# Reading a Charged Groove: Binder Design Against a Phage-Related Protein

The surface this binder covers is strongly basic. Arginines and lysines ring it, greasy side chains and a proline sit among them, and one acidic residue breaks the pattern. The target is a phage-related protein from Pseudomonadota, and the binder is a 72-residue minibinder with three helices. Everything reported here, structures and outcomes alike, is a computed prediction; nothing has been measured.

Target sequence: MKERPILFSAPMVRALLDGSKTQTRRVVKPQPPSGWDRTCWFSAPVWGWTAQDEPSQTWHKARCPYGQPGDHIWAKETFFAYGRWEMRYSERKGRDERHFVDMTIDCDRAYQYAADNPDIPPATRGSVQPGWYKRPAIFMPRIASRIQLEITCVRVERLIDISEQDAKDEGIFEFSKNGLIDYVKGNVWETANEFSPNCFTGIYALLWESINGPGSWSANPWVWVVEFRRISE

Starting binder sequence: MKKLDEEQLMNMFAKLFIFKETDPEEYKKKKKELKKILFESFGSDDEEFDILYEEMKDQYDKAKKEGLLIIF

Predicted complex (target, then binder):
């Protein structure tokens, strides 16, 4: 069993916490050549793609960056840490550089999370007094993570092949029906009839394009589909 | 393999955001390069890049408004 980090946006963290999100899709990198549509599981987590009519000749192979069933992933999310900024001289670079001193645990505080919308007054860099600073998800230490997931399934799919049930399991509907409806109304799926619950794949497509940019849905890339369950610590 | 530290990352994004305002062609080129660097350093995919981009943009905008930008 191995444990690896994964980043989630605040809305996706909320969906993980309420149990509505049990899978996630991430683009396979690099993508297989166009027309290589026959897939084969070699040895988890390694997958192969080959041309439809010549599966034994050459293979594009990729390893799932999150692992295989039974492995764990821990969520990184935007968080708040208690501490201060200070300047430290870097001999290697020959200059002073900004350095964040995380004092959360040392000052008997608990990390806070942007997904919870905490009422924290913003701190200004350069203050000598410790305060709460909003911290990038990528720098979250393992000890600050509150969400552990066990991978239950890994597969590859073409993005557009997502089912209505899979779209629901991506957690797109959980935060607020009104908020989700308002989001969808701002995109090409604007009619009230197109916002019905049985149209989850349309909602997911709009979310995908909001994250990955215009044209990213119609590109229909191969994606890793990682299914998981939340585990208690 | 050498990890990017937070100062390096903040400077890379700050430079990118300056190009967004001053040179859109260079912005597109540098954004693609930064995505590649982050994938190589952290394994970050496009979704994770989007999360980081928004976090860094928020920090940049706040620092610019407060007159605290430091670019190395």
């Amino acid at each position: 069993m191995k444990e690896r980090p994964i980043l989630f946006s605040a809305p996706m963290v909320r969906a993980l916490l309420d149990g509505s999100k049990t899978q996630t899709r991430r683009v396979v990198k690099p993508q297989p050549p166009s027309g290589w549509d026959r897939t084969c599981w070699f040895s988890a987590p390694v997958w192969g793609w080959t041309a439809q009519d010549e599966p034994s000749q050459t293979w594009h192979k990729a390893r799932c960056p999150y692992g295989q069933p039974g492995d764990h992933i821990w969520a990184k999310e935007t968080f708040f840490a208690y501490g201060r900024w200070e300047m430290r001289y870097s001999e290697r670079k020959g200059r002073d550089e900004r350095h964040f001193v995380d004092m959360t645990i040392d000052c008997d505080r608990a990390y806070q999370y942007a997904a919870d919308n905490p009422d924290i007054p913003p701190a200004t860099r350069g203050s000598v007094q410790p305060g709460w600073y909003k911290r990038p998800a990528i720098f979250m230490p393992r000890i600050a993570s509150r969400i552990q997931l066990e991978i239950t399934c890994v597969r590859v799919e073409r993005l557009i092949d997502i089912s209505e049930q899979d779209a629901k399991d991506e957690g797109i509907f959980e935060f607020s029906k009104n908020g989700l409806i308002d989001y969808v109304k701002g995109n090409v799926w604007e009619t009230a009839n197109e916002f019905s619950p049985n149209c989850f794949t349309g909602i997911y497509a709009l979310l995908w394009e909001s994250i990955n940019g215009p044209g990213s849905w119609s590109a229909n890339p191969w994606v890793w589909v990682v299914e998981f369950r939340r585990i208690s610590e | 393999m050498k990890k990017l530290d937070e100062e390096q990352l903040m400077n890379m994004f700050a430079k990118l955001f300056i190009f967004k305002e001053t040179d859109p062609e260079e912005y597109k080129k540098k954004k693609k390069e930064l995505k590649k660097i982050l994938f190589e350093s952290f394994g970050s995919d496009d979704e994770e890049f989007d999360i980081l981009y928004e976090e860094m943009k928020d920090q940049y905008d706040k620092a610019k408004k407060e007159g605290l930008l430091i670019i190395f």

On the target, the basic residues include R26, K29, R92, K93, R98 and R135. The greasy ones include L7, F8, I138, F139 and I211, with P136 close by, and the acid is E97. The starting binder meets them mostly with acidic side chains on helix 1 and helix 3, plus a few greasy ones. Each design below changes the parent, meaning the best design so far, and replaces it only if the modelled interface improves.

## 1. K2I/D46Q/E55L

Problem: The parent is the starting binder. Its K2, in the leading loop, sits near the target's R92, a like charge. D46, at the start of helix 3, forms a salt bridge with the target's K29. E55, midway along helix 3, hydrogen-bonds to the target's T78 and to the backbone of A137, and packs against T78, P136 and A137. What happens when all three become uncharged?

Solution: The modelled interface deteriorates sharply, and the parent stays. The model no longer places the binder with confidence, so no new contacts can be read. Losing two acids that engage the target may be the cause, but the three mutations are not separated here.

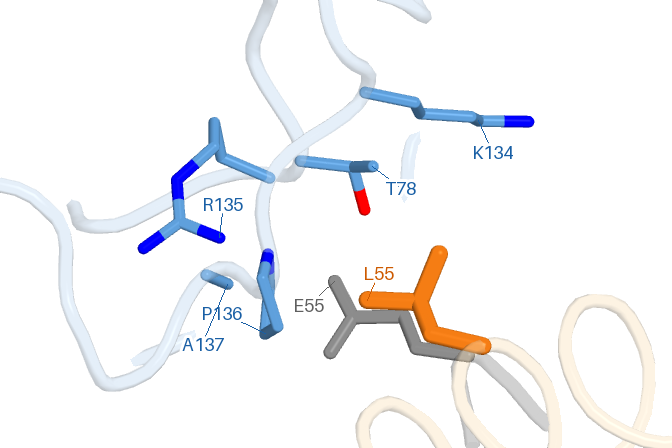
Close-up of E55L, laid onto the parent's pose, with the old side chain in gray, the new one in orange and the target's T78, K134, R135, P136 and A137 in blue. Here and below, any dashes link polar atoms that lie close in one sampled model; only those that persist from model to model count as bonds in the text.

## 2. D58E

Problem: The binder's D58, on helix 3, has no steady contact with the target. Glutamate carries the same charge on a longer side chain. Does the extra length matter?

Solution: The modelled interface improves, and D58E is carried forward into a new parent. E58 now packs against the target's K134 and forms a salt bridge with it. Elsewhere, the binder's E6 gains packing on W85, while L52 loses its contact with I138. The likely reason is reach: the longer acid can pair with a lysine that the shorter one leaves alone.

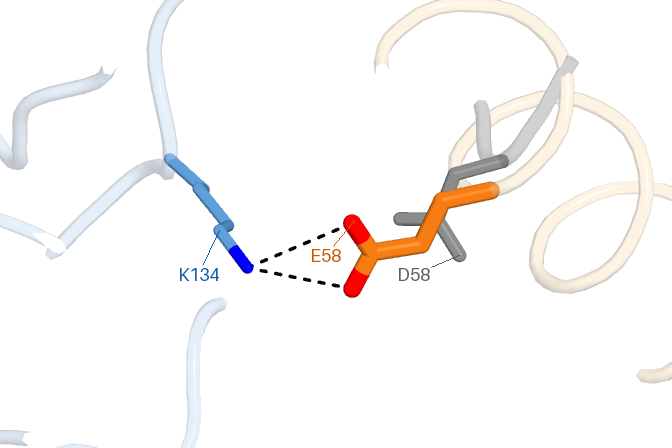
Close-up of D58E beside the target's K134.

## 3. E6W

Problem: In the new parent, the binder's E6, on helix 1, packs against the target's W85 and F139 and forms a salt bridge with R135. Tryptophan offers a large aromatic surface but no charge. Is that a good exchange?

Solution: It is not predicted to be: the interface deteriorates sharply in the model, and the parent keeps E6. With no confident placement of the binder, W6's contacts cannot be described. The lost charge opposite R135 probably contributes.

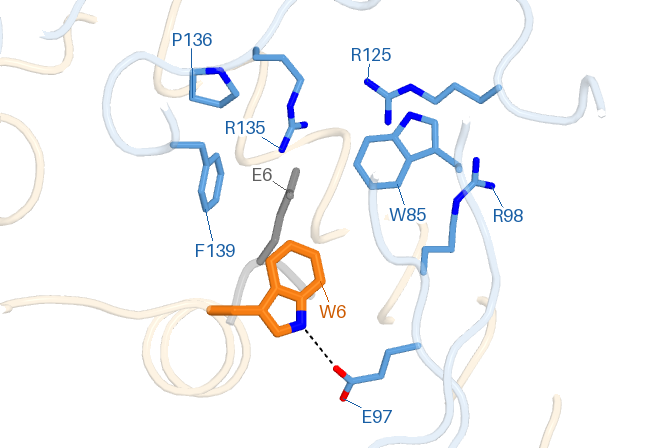
Close-up of E6W with the target's W85, E97, R98, R125, R135, P136 and F139.

## 4. E48Y

Problem: The binder's E48, early in helix 3, hydrogen-bonds to the backbone of the target's L7, packs on that residue, and forms a salt bridge with R26. Can tyrosine, which is aromatic and still polar, take over?

Solution: A sharp deterioration of the modelled interface follows, so E48 remains in the parent. The binder's predicted position is again too uncertain to yield contacts. Tyrosine is not negatively charged at neutral pH, so it cannot replace the salt bridge to R26, which is a plausible part of the loss.

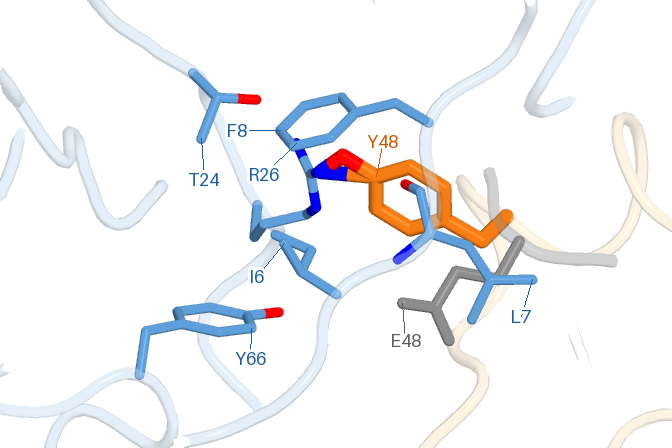
Close-up of E48Y with the target's I6, L7, F8, T24, R26 and Y66.

## 5. D5S

Problem: The binder's D5, in the loop before helix 1, has mixed surroundings. It forms a salt bridge with the target's K93 but lies close to E97, another negative charge. What does a small, neutral serine do there?

Solution: The modelled interface improves, and the parent now carries D5S as well as D58E. S5 makes only slight contact with E97. Relief from the acid-acid repulsion may outweigh the lost salt bridge.

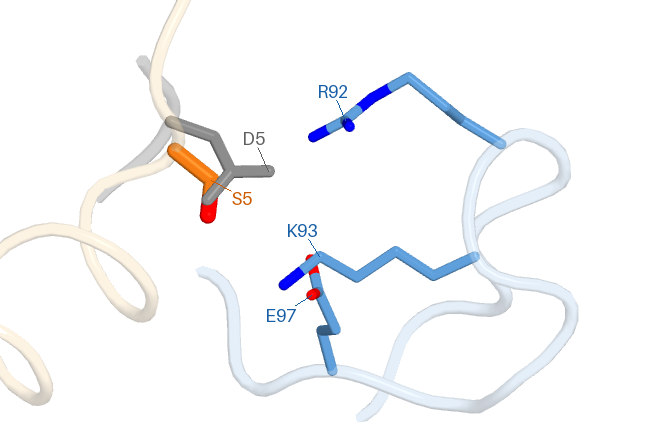
Close-up of D5S with the target's R92, K93 and E97.

## 6. M56A

Problem: The binder's M56, on helix 3, packs against the target's P136. Alanine keeps the position nonpolar but removes most of the side chain. Is the bulk needed?

Solution: In the model, the interface deteriorates sharply, and M56 stays in the parent. No reliable pose is available for the alanine version. Alanine is probably too small to cover P136 as methionine does, although one lost contact may not account for so large a drop.

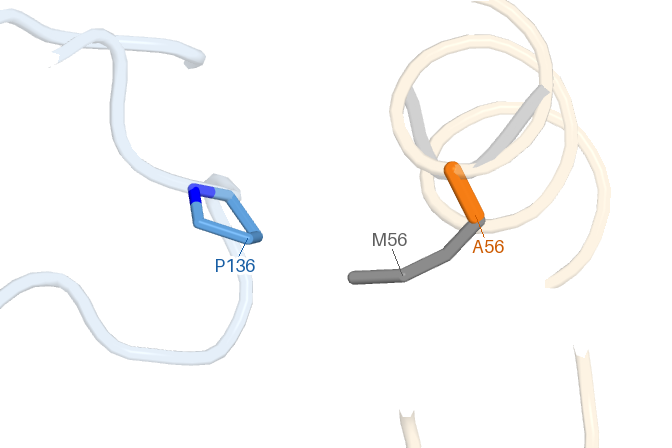
Close-up of M56A, laid onto the parent's pose, with the target's P136.

## 7. E55A

Problem: E55 changes here on its own. In the current parent it hydrogen-bonds to the target's T78 and to the backbone of A137, and packs on T78 and P136. How much depends on this one side chain?

Solution: A great deal, by prediction: the modelled interface deteriorates sharply, and the parent is unchanged. The model loses confidence in where the binder sits. Alanine's side chain cannot form hydrogen bonds, so both of E55's would be lost.

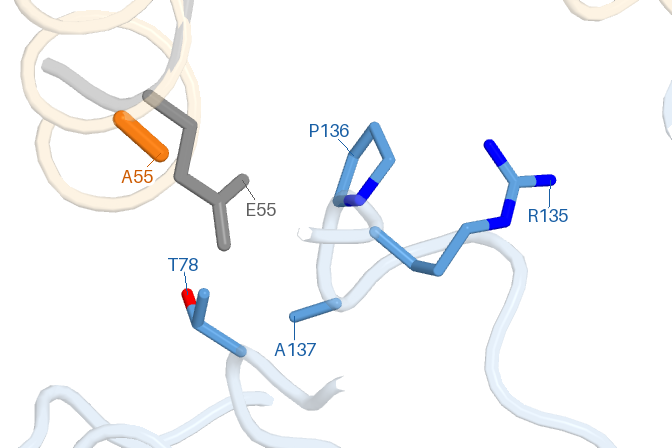
Close-up of E55A with the target's T78, R135, P136 and A137.

## 8. E7K/F42M/D45G

Problem: Three binder positions change together. E7, on helix 1, packs on the target's E97 and hydrogen-bonds to the backbone of R98. F42, on helix 2, packs on I138. D45, in the loop before helix 3, forms a salt bridge with R26 and hydrogen-bonds to Y66. What is the combined effect?

Solution: The modelled interface deteriorates sharply, leaving the parent as it was. K7 has only a glancing contact with E97, M42 still packs on I138, and G45 just grazes K29. The binder's E48 gains a hydrogen bond to Y66 but loses the one to L7's backbone; M10 and E47 lose their packing on R125 and I211. Removing two acids from a basic surface is a likely factor, though no single mutation can be blamed.

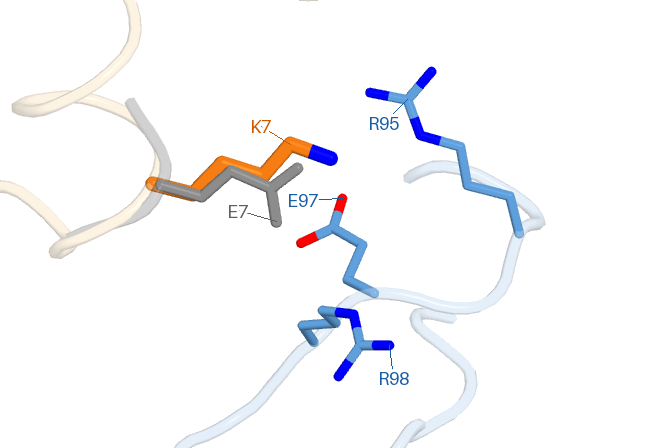
Close-up of E7K with the target's R95, E97 and R98.

## 9. E55S

Problem: Serine at position 55 is small like alanine but can hydrogen-bond. Can it stand in for the glutamate that reaches the target's T78 and A137 and packs on P136?

Solution: The prediction says no. The interface deteriorates sharply in the model, E55 stays, and the binder has no dependable pose. Serine is polar but much shorter than glutamate, so it probably cannot span the same contacts.

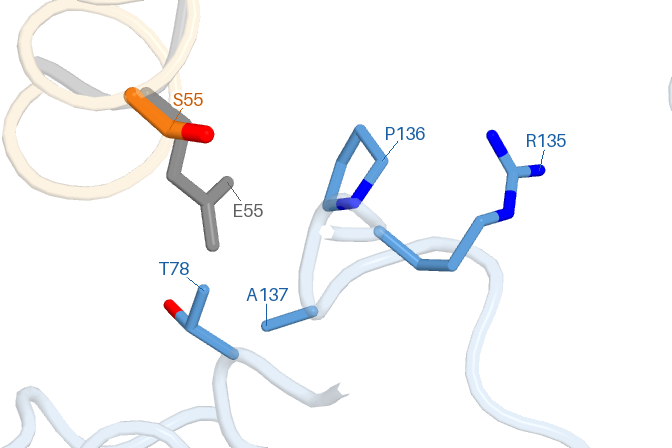
Close-up of E55S, laid onto the parent's pose, with the target's T78, R135, P136 and A137.

## 10. K2E/F42Y/D50L

Problem: Another three mutations arrive together. The binder's K2 has no steady contact in the current parent, F42 packs on the target's I138, and D50, on helix 3, packs on I211. What do an acid, a tyrosine and a leucine do at these places?

Solution: The modelled interface improves, and all three mutations join D5S and D58E in the parent. E2 packs on R92 and forms a salt bridge with it, while Y42 and L50 keep the packing on I138 and I211. The new charge pair is the clearest change in contacts, but the gain cannot be assigned to any one mutation.

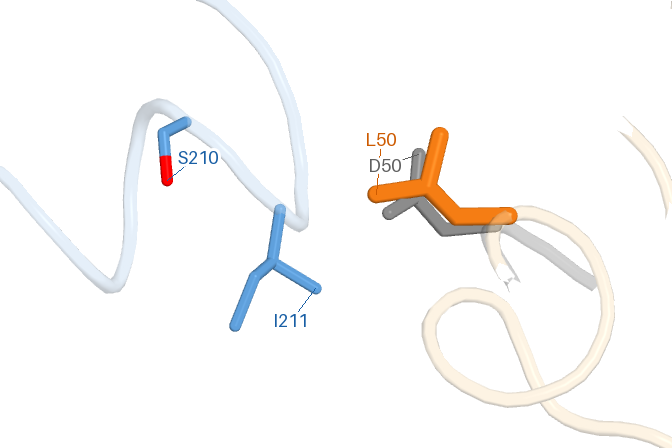
Close-up of D50L with the target's S210 and I211.

## 11. E58Y

Problem: The binder's E58 packs on the target's K134 and pairs with its charge. Does tyrosine serve as well?

Solution: The modelled interface is essentially unchanged, and the parent keeps E58. Y58 still packs on K134 but has no salt bridge. Next to it, Q59 gains a hydrogen bond to K134's backbone, while M56 loses its packing on P136. Retained packing and the new hydrogen bond may offset the missing charge.

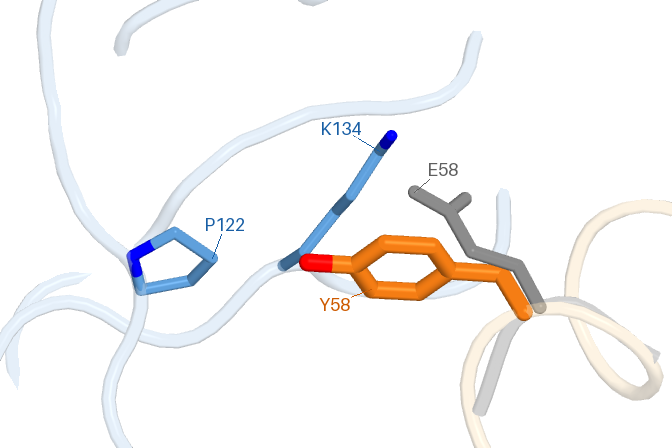
Close-up of E58Y with the target's P122 and K134.

## 12. K62R

Problem: The binder's K62, toward the end of helix 3, hydrogen-bonds to the backbone of the target's P122 and to T124. Arginine keeps the positive charge on a bulkier group. Does the swap register?

Solution: Hardly: the modelled interface stays level, and K62 is retained. R62 packs on P122 instead of forming the two hydrogen bonds. One kind of contact seems to make up for the other.

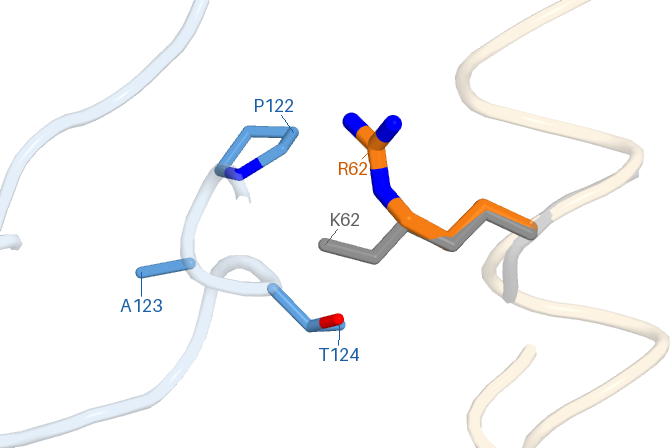
Close-up of K62R with the target's P122, A123 and T124.

## 13. E6W

Problem: The same mutation as in design 3 is now made in a parent that also carries K2E, D5S, F42Y and D50L. E6 still packs on the target's W85 and F139 and forms a salt bridge with R135. Does the new background alter the result?

Solution: The modelled interface deteriorates, less severely than before, and E6 stays. This time the pose is readable: W6 packs on W85, R98 and F139, but the salt bridge is gone, and the binder's M10 no longer packs on R125. Extra aromatic packing apparently does not repay the lost charge.

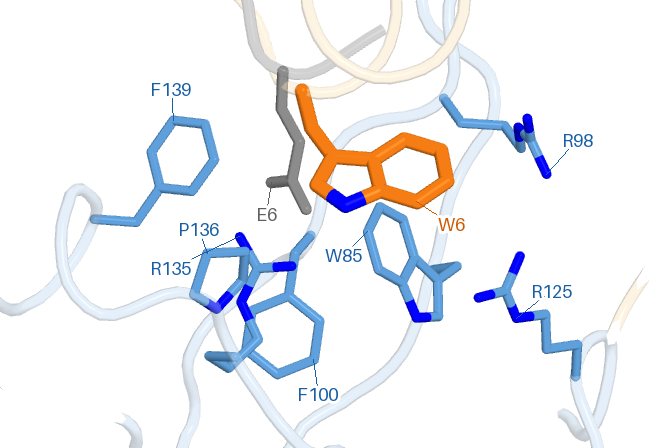
Close-up of E6W with the target's W85, R98, F100, R125, R135, P136 and F139.

## 14. E66D

Problem: The binder's E66, near the end of helix 3, hydrogen-bonds to the target's T124. Aspartate has the same charge but is shorter. Is the length important here?

Solution: There is no meaningful change in the modelled interface, so E66 stays in the parent. D66 has no steady contact with the target, presumably because it is shorter. The hydrogen bond to T124 therefore seems to add little.

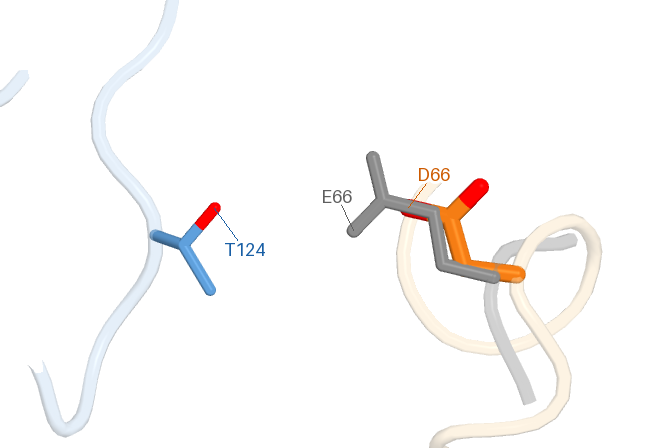
Close-up of E66D with the target's T124.

## 15. D45P

Problem: The binder's D45 forms a salt bridge with the target's R26. What follows when proline, rigid and uncharged, takes its place?

Solution: The modelled interface deteriorates sharply, and D45 is kept. P45 has only marginal contact with R26 and Y66. The binder's E47 also loses its salt bridge with R26 and its packing on I211, and F39 leaves K29. New contacts appear, from Y42 to F139, L52 to I138 and E47 to V27's backbone, yet they do not compensate. Weaker charge pairing around R26 is the likely reason.

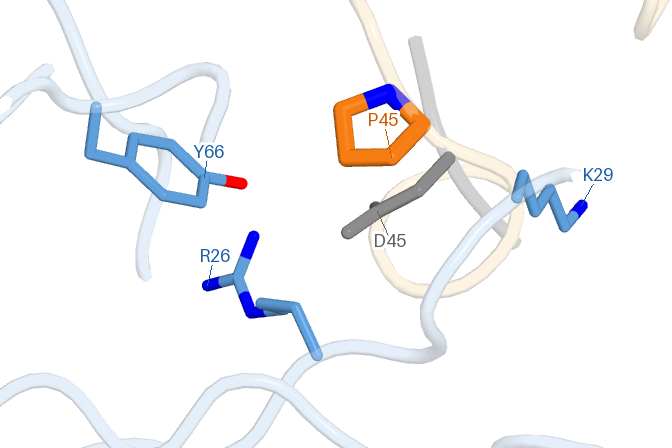
Close-up of D45P with the target's R26, K29 and Y66.

## 16. E6Y/E7D/E55L

Problem: Three acidic positions change at once. E6 packs on the target's W85 and F139 and pairs with R135. E7 packs on E97 and R98 and forms salt bridges with R98 and R125. E55 hydrogen-bonds to T78 and A137's backbone, and packs on T78 and P136. Can the interface absorb all three mutations?

Solution: The modelled interface deteriorates sharply, and none of the mutations is carried forward. The binder cannot be placed confidently, so its new contacts are unknown. Losing the charges at 6 and 55 probably hurts, but the share owed to each mutation, including the shorter acid at 7, is unresolved.

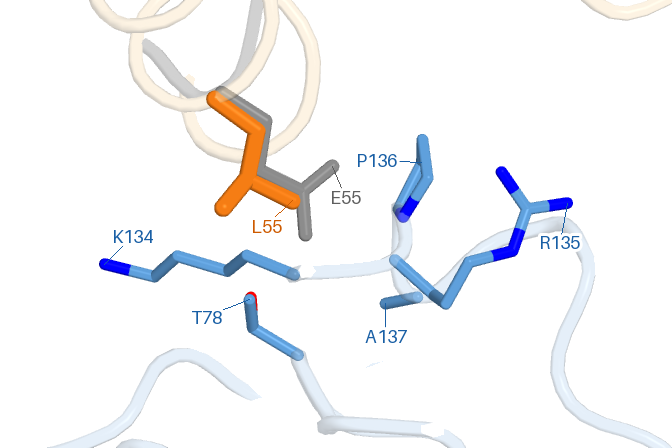
Close-up of E55L, laid onto the parent's pose, with the target's T78, K134, R135, P136 and A137.

## 17. D46P

Problem: The binder's D46, at the start of helix 3, forms a salt bridge with the target's K29. What does proline do when it is the only change?

Solution: The modelled interface deteriorates, and the parent keeps D46. P46 merely brushes I211 and N212. Proline has no charge to offer K29, which probably explains at least part of the loss.

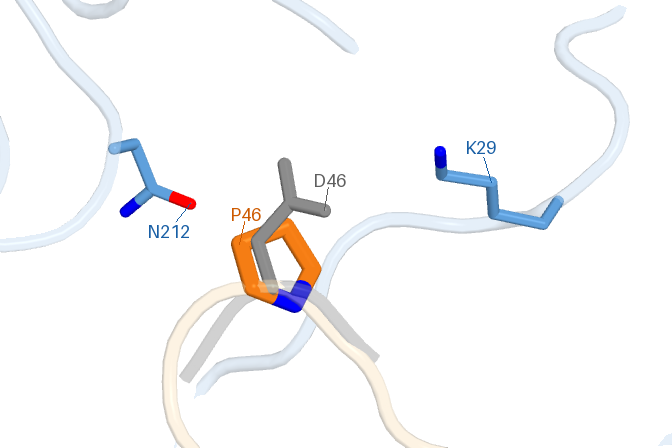
Close-up of D46P with the target's K29 and N212.

## The best design

The best design overall is the parent that emerged from design 10. It carries K2E, D5S, F42Y, D50L and D58E, and its modelled interface is far better than that of the starting binder.

Final binder sequence: MEKLSEEQLMNMFAKLFIFKETDPEEYKKKKKELKKILFESYGSDDEEFLILYEEMKEQYDKAKKEGLLIIF

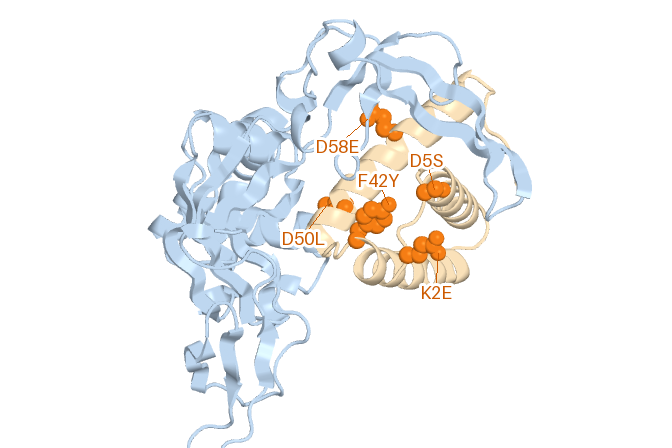
The whole final complex, with the target in pale blue, the binder in pale orange and the side chains that differ from the start as orange spheres.

## What this target wants from a binder

The predictions favor acidic side chains placed to meet particular basic residues. Around the target's R26 and K29, the binder's D45, D46 and E48 are best left acidic: proline at 45 or 46 and tyrosine at 48 each weaken the modelled interface on their own. E6 belongs opposite R135, since tryptophan is worse in both backgrounds tried.

E55 is the most thoroughly tested position. Alanine and serine each fail alone, and leucine appears only in failing combinations. A side chain that is both long and able to hydrogen-bond is favored there, facing T78 and A137. M56 is also worth keeping over alanine, though its contact with P136 disappears in the E58Y design at no predicted cost, so that contact cannot be the whole story.

Acid is not welcome everywhere. Near the target's E97, serine at position 5 is favored over aspartate. At position 58, reach counts: glutamate beats aspartate by meeting K134, and tyrosine does about as well. Positions 62 and 66 tolerate the conservative swaps tried.

Some lessons stay tentative. Glutamate at 2, facing R92, tyrosine at 42, on I138, and leucine at 50, on I211, were favored only as a set. E7 changed only alongside other positions, so its own importance is open. The predictions favor avoiding the loss of well-paired acids, shortening E55, or trading charge for aromatic bulk at position 6.